The target is glutamine--fructose-6-phosphate aminotransferase [isomerizing] (glmS) from Sulfurisphaera tokodaii.

Target sequence, possibly a single domain: VIEEIKNAERVIVIGAGTSYHAGLYFSIELNRLGINSLPVIASEYYNVRSKKGDLVFAISQSGETIDVLQGIRMMRNSGAKIISLTNVIESAIARESDYKIYMRAGPEIGVAATKTFTTQLASILFILSVLKKENLKKMEK

Starting antibody Fv, with each chain numbered sequentially: VH: QLQLQESGPGLVKPSETLTLTCTVSGGSISSYTYKWVWIRQPPGKGLEWIGHIYYRGRTNYNPSLKSRVTVSVDTSKNQFSLKLNSVAATDTALYYCARTDYADSGVAFDIWGQGTLVTVSS VL: QSALTQPASVSGSPGQSITISCTGTSSDVGQYNEVSWYQQHPGKAPELMIYKVSNRPSGVSDRFSGSKSGNTASLTISGLQAEDEADYYCSSWAGSYTWVFGGGTKLTVL

Folding the sequences together gives this model.
């Protein structure tokens, strides 16, 4: 996963609702690291022209978010590779992704939406921390 | 709190165009995750999905009706509309507007209007 | 011609459990976890009872539960009450922004 992000010509980050906001944060931090990134509101996926060399980072806790699923289908048909960040094994989005990252959420009773956003951010922060280490090693050389 | 209300003529002649409007109140039609939906129910029969619109204009339609259907939105009036061309007796139905939330935690067709009966008759 | 197959009618006595089936294909019910169930009393608009296969919206009794196996989704009503007498419709997302409905099931409480 980390190598795919580093090697992508562009990282497209797609999500709906709160997942879009998590993806927006991720995209901003990727650009600060020198990785070309475009955040996409899932309902507006049709405004993005994707191509081979693009990597799509799809954020969906349920793995069933319809606008995300339709977006990754379109982008995969145009040659992009898909990484999914989801909490449901064998969900539609996970099944149609080339690479899968599963979130580790705590108990899901009563506050699932709040905990879902927190686990999305935690996963994103972990990915960013690994990427930042790679940049630091490069500078020390 | 959010409410939907259908309006339009109750009687339409065959081969003419049916136009219905749905007014959204108690909330904004402008949402990044909502789709605004038309569904119909012929008398004594089941439900048929017609299509939906995203508030910025993107539409998707039931393939069986696509050649005759146009859905539009007017965000300044907080309304969306259905046009069905070349109507026939088989288009007689109770027409509902509805909302679907496509967010990750969203629900399908969670809010419905009361419905408006449209009769296609000479 | 509904895209999803439901029995035309089911019946049960007060206090019993009943199950209504909704059979689709591997391209809709079988492929996606976007099955919903609606209750419709005579002369009224449908009301959402279950979404995403098994979730209840706020305000819906826990007597209503949903599940699916393969290409068939099920709505189960436990502790059947007279007020449960209504028409019940399933729906499923079928890909390509297409939604399909079942033909409906009339529940009679004996």

All structures and binding outcomes here are computational predictions, and none has been measured.

The first mutant combines light E34K and light W93L, and predicted binding holds. Light Glu34 rests against target Ile66. Lysine keeps that contact, reaches the acidic target Glu64 and hydrogen-bonds to its backbone. Light Trp93 covers target Ile66, Leu69 and Gln70, whereas the smaller leucine reaches only Ile66. A gain at one site may offset a loss at the other, but the pair cannot show this. The starting sequence remains the working design.

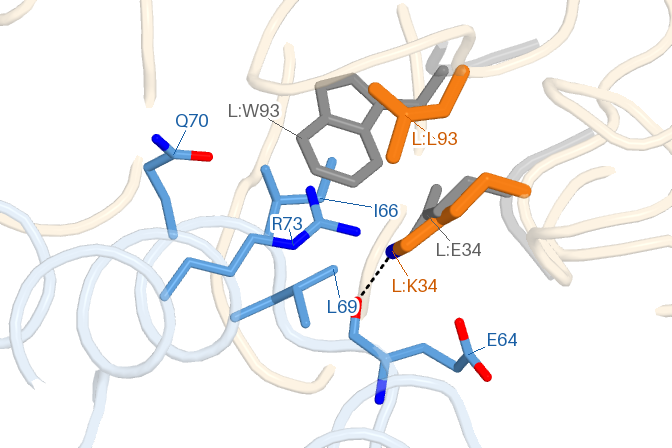
Light E34K and W93L beside target Glu64, Ile66, Leu69, Gln70 and Arg73, with old side chains in gray, new ones in orange and target residues in blue. These views use one predicted model apiece and draw its polar contacts as dashes; the description keeps to bonds found in a majority of the models.

Under heavy Y32Q and heavy D104L, predicted affinity for the target goes down sharply. Heavy Tyr32 lies against target Ile41, while heavy Asp104 hydrogen-bonds to target Ser62, Thr65 and the backbone at Gln61 and Ser62. The mutant cannot be placed reliably on the target, so its contacts are unknown. Leucine's side chain cannot make those hydrogen bonds, and glutamine offers less nonpolar surface than a ring, so either change could be responsible. Neither is kept.

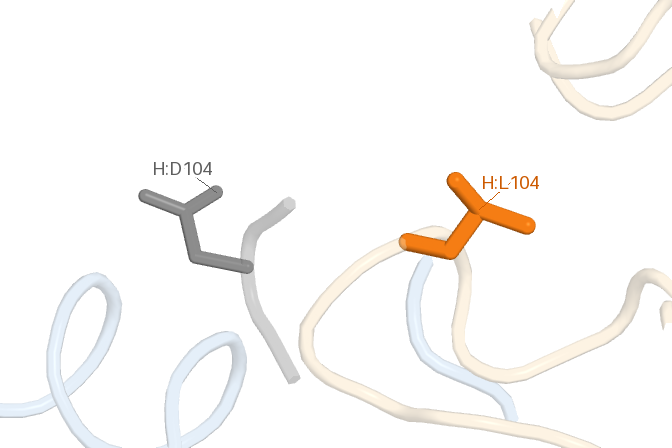
Heavy D104L, with the old binder laid onto the new pose.

Here's what heavy A103G and light W93Y do to this binder: they raise its predicted affinity. Light Tyr93 keeps an aromatic ring against target Ile66 and, though it gives up Leu69, forms a hydrogen bond to Gln70. Tyrosine plausibly suits a spot where a hydrophobic side chain adjoins an amide. Heavy position 103 only grazes target Ala16 and Thr65, as either alanine or glycine. The tyrosine makes the more visible difference, but the credit belongs to the pair, and both enter the working design.

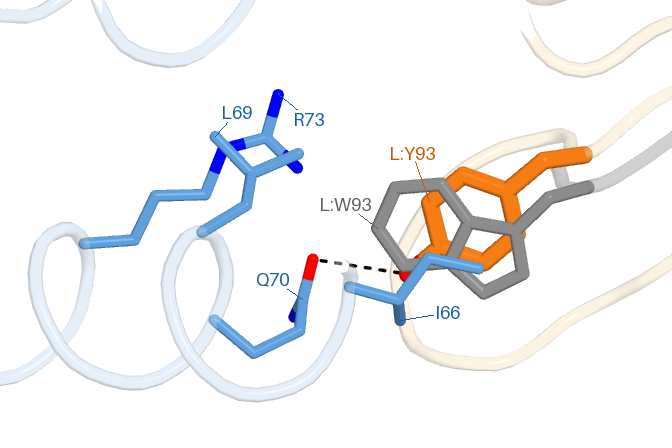
Light W93Y with target Ile66, Leu69, Gln70 and Arg73.

Binding with light S96L is predicted to hold. Serine and leucine alike merely brush target Gln70 from this CDR-L3 position, so the added hydrophobic bulk appears to find little to bury. The working design keeps serine.

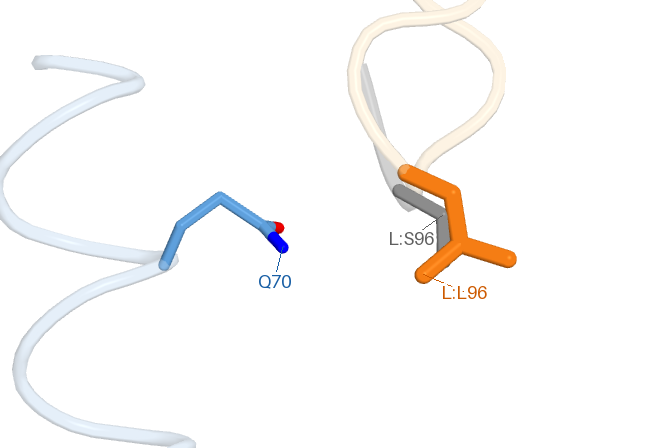
Light S96L beside target Gln70.

Under heavy Y32W, computed affinity falls steeply. Tyrosine at this CDR-H1 position sits against target Ile41 and uses its backbone to hydrogen-bond to target Ser43. With tryptophan, no dependable pose emerges. Being aromatic is evidently not enough here, perhaps because the larger ring cannot fit while the backbone stays in place. Tyrosine stays.

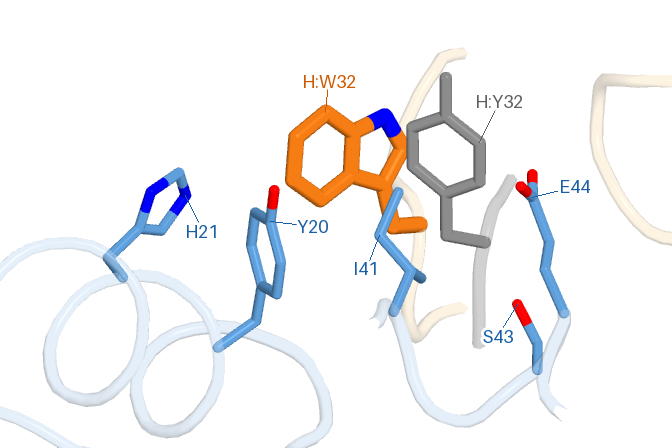
Heavy Y32W among target Tyr20, His21, Ile41, Ser43 and Glu44.

Light K52R has this effect on the binder: it greatly lowers predicted affinity. Light Lys52, in CDR-L2, only skims target Ser62 and Glu64, yet the arginine mutant has no reliable placement despite keeping the charge. Such faint contacts do not explain the loss. The change is dropped.

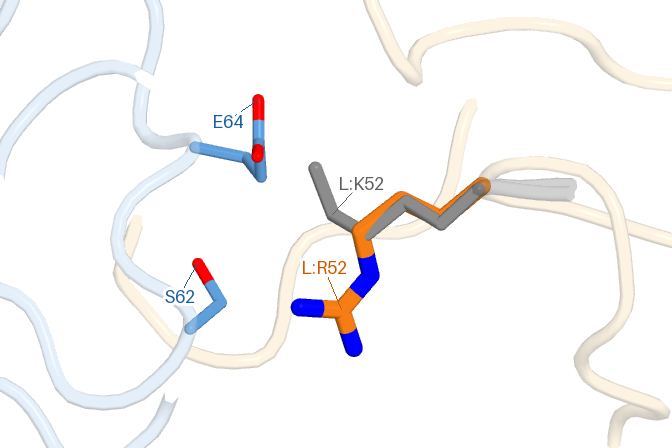
Light K52R near target Ser62 and Glu64.

Modelled binding with light E34A stays about level. In the working design, this CDR-L1 glutamate is only marginally in touch with target Glu64 and Ile66, and alanine makes no consistent contact at all. The acid seems to contribute little, but trimming it brings no clear benefit, so the working design is unchanged.

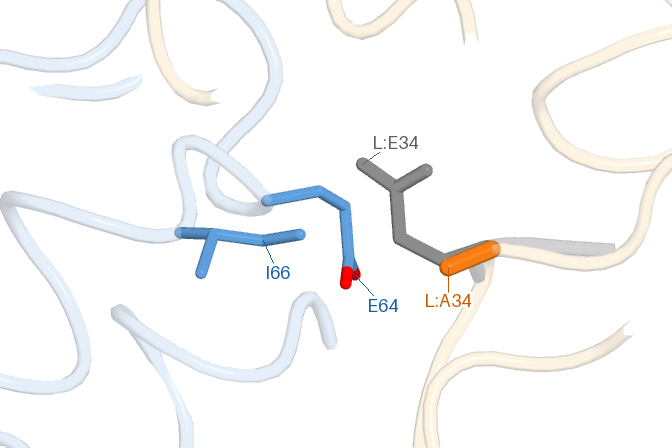
Light E34A with target Glu64 and Ile66.

Under light E34V, predicted affinity goes up slightly. Valine settles against target Glu64, which glutamate hardly touched, and heavy Arg56 gains contact with target Glu44. Alanine also removes the negative charge without helping, so relief of repulsion is unlikely to be the whole reason. Valine's branched side chain may supply a little surface that alanine lacks. Light Val34 joins the working design.

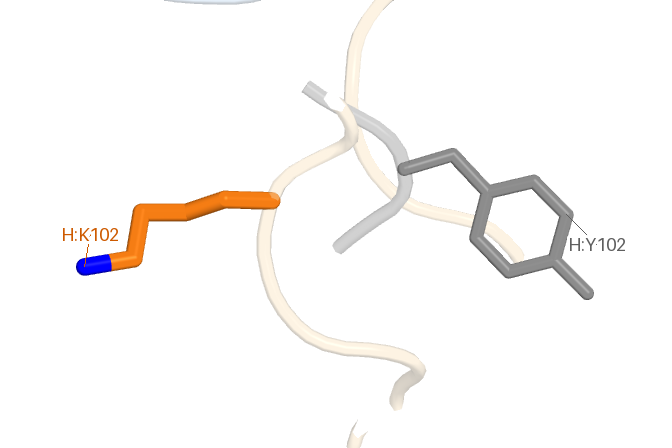
Heavy Y102K, with the old binder laid onto the new pose.



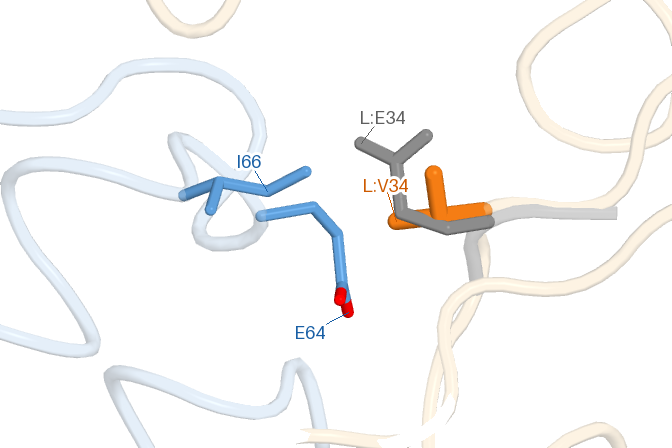
Light E34V with target Glu64 and Ile66.

One mutant falls between light E34A and light E34V in the series, so it is compared with the working design that still carries light Glu34. Here's what that change, heavy Y102K, does: it lowers predicted affinity severely. Heavy Tyr102, in CDR-H3, lays its ring against target Ile66 and Asp67, and the lysine mutant yields no trustworthy pose. Although lysine could in principle pair with the aspartate, the broad ring appears to matter more than an opposite charge. The change is not carried forward.

Binding with heavy Y54S, made on the working design with light Val34, is expected to hold. Heavy Tyr54, in CDR-H2, touches and hydrogen-bonds to target Ser43 and Glu44, while serine has no lasting contact. Nearby, heavy Arg58 trades a hydrogen bond to the backbone of target Ser43 for one to target Tyr46. That shift may compensate, or the tyrosine may contribute less than its contacts suggest. The working design retains tyrosine.

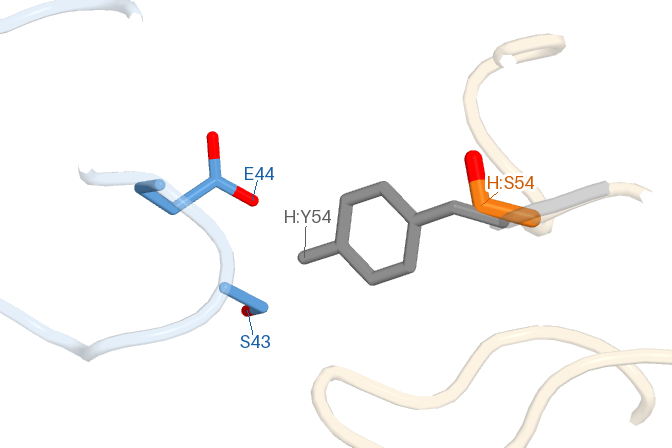
Heavy Y54S beside target Ser43 and Glu44.

Under heavy K35F, modelled affinity goes down. Heavy Lys35, in CDR-H1, forms a salt bridge with target Asp67. Phenylalanine presses against the same aspartate but offers it neither a charge nor a hydrogen bond, which is probably costly beside a carboxylate. Heavy Arg58 picks up a salt bridge to target Asp67, but the mutant still ranks lower and is set aside.

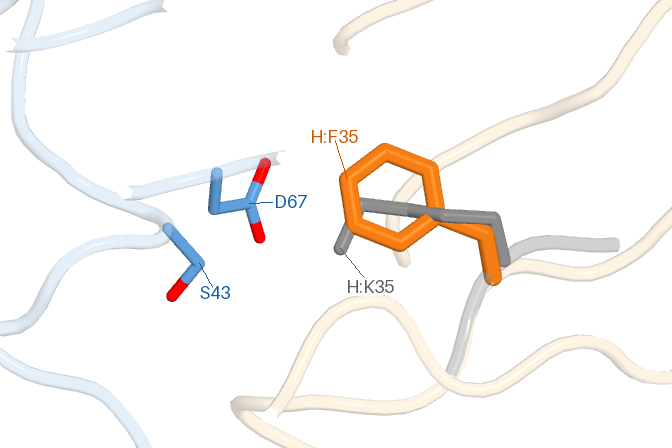
Heavy K35F with target Ser43 and Asp67.

Here's what heavy K35Y does to this binder: it raises computed affinity. The salt bridge is lost again, but tyrosine both rests against target Asp67 and hydrogen-bonds to it. Light Tyr97 also gains a hydrogen bond to target Tyr45. Tyrosine differs from phenylalanine only by its hydroxyl, which suggests that a ring pays off here when it also gives the carboxylate a polar partner. Heavy Tyr35 is carried into the working design.

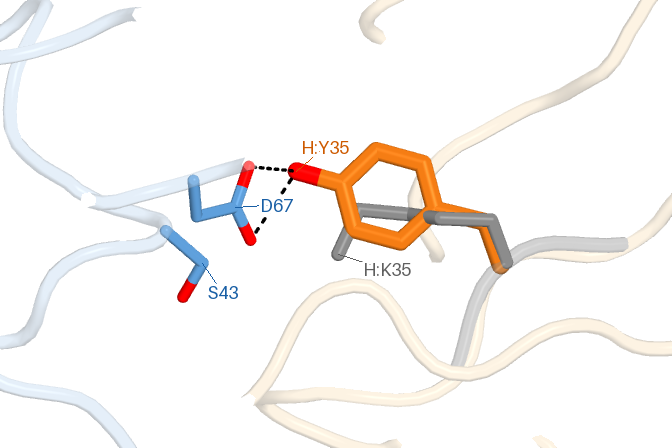
Heavy K35Y with target Ser43 and Asp67.

With heavy Y32I and light V34K together, predicted binding worsens greatly. Heavy Ile32 preserves tyrosine's contact with target Ile41 and its backbone hydrogen bond to Ser43. Light Lys34 lies against target Glu64 and Ile66, which valine by now only grazes. Elsewhere, light Tyr32 no longer rests on target Arg73, and light Tyr97 loses its hydrogen bond to target Tyr45. These modest differences do not account for so large a drop. The other mutants at heavy position 32 also fare badly, and light Lys34 is tolerated in the first mutant, so isoleucine is the likelier cause, though it is not tested alone. Neither change is kept.

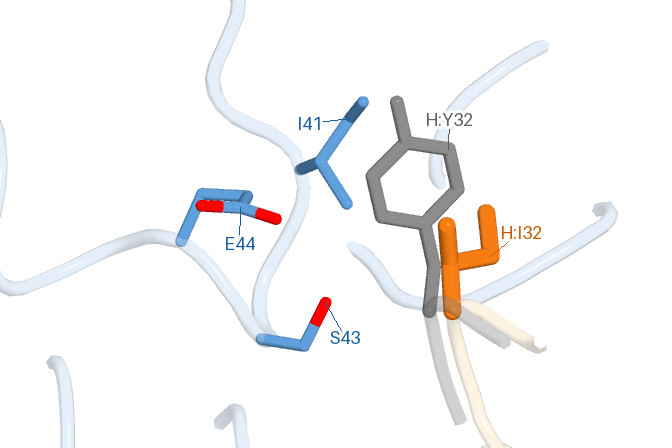
Heavy Y32I with target Ile41, Ser43 and Glu44.

Under heavy G103T, expected affinity goes down. Threonine makes firmer contact with target Ala16 than glycine does, but both its neighbours in CDR-H3 are affected. Heavy Tyr102 loses its backbone-to-backbone hydrogen bond with target Asp67, and heavy Asp104 swaps a hydrogen bond to target Ser19 for one to Ser60. A branched side chain may reshape the loop at a cost greater than the new contact repays. Glycine stays.

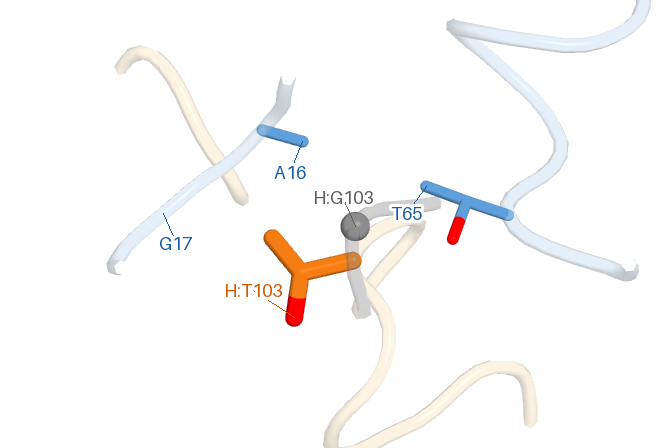
Heavy G103T with target Ala16, Gly17 and Thr65.

The best design overall carries heavy K35Y, heavy A103G, light E34V and light W93Y. It is predicted to bind far better than the starting antibody, and its interface is modelled with confidence.

Final sequence: VH: QLQLQESGPGLVKPSETLTLTCTVSGGSISSYTYYWVWIRQPPGKGLEWIGHIYYRGRTNYNPSLKSRVTVSVDTSKNQFSLKLNSVAATDTALYYCARTDYGDSGVAFDIWGQGTLVTVSS VL: QSALTQPASVSGSPGQSITISCTGTSSDVGQYNVVSWYQQHPGKAPELMIYKVSNRPSGVSDRFSGSKSGNTASLTISGLQAEDEADYYCSSYAGSYTWVFGGGTKLTVL

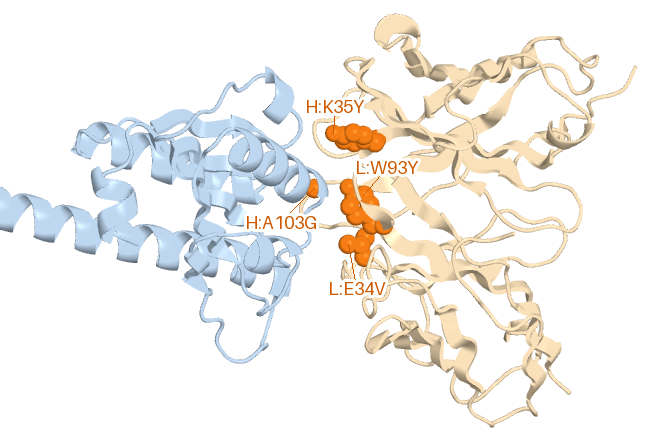
The whole final complex, with the target in pale blue, the binder in pale orange and the side chains that differ from the start as orange spheres.

Against this target, the predictions favor aromatic side chains around target Ile66 and Asp67, especially rings that can also hydrogen-bond. Heavy Tyr102 and light Tyr93, Tyr97 and Trp99 gather on Ile66. Heavy Tyr35 and light Tyr97 hydrogen-bond to Asp67, and light Tyr93 to target Gln70. The clearest preference is at heavy position 35, where tyrosine ranks above lysine and phenylalanine below it.

Around that core, the predictions favor tyrosine at heavy position 32 against target Ile41, a very small residue at heavy position 103 and, slightly, valine at light position 34. Heavy Asp104, which ends up hydrogen-bonded to target Ser19 and Thr65, probably needs to stay polar, though it is changed only as part of a pair. Heavy Arg56 pairs with target Glu44, light Tyr32 with target Arg73 and light Asn33 with target Glu64, but no mutant tests these, nor light Tyr97 or Trp99. Heavy position 54 and light position 96 tolerate the changes tried without gaining from them.

The predictions argue against replacing heavy Tyr32, trading the ring of heavy Tyr102 for lysine, placing threonine at heavy position 103, or facing target Asp67 with a ring that has no hydroxyl at heavy position 35. They also favor keeping light Lys52, where even arginine is predicted to be very costly.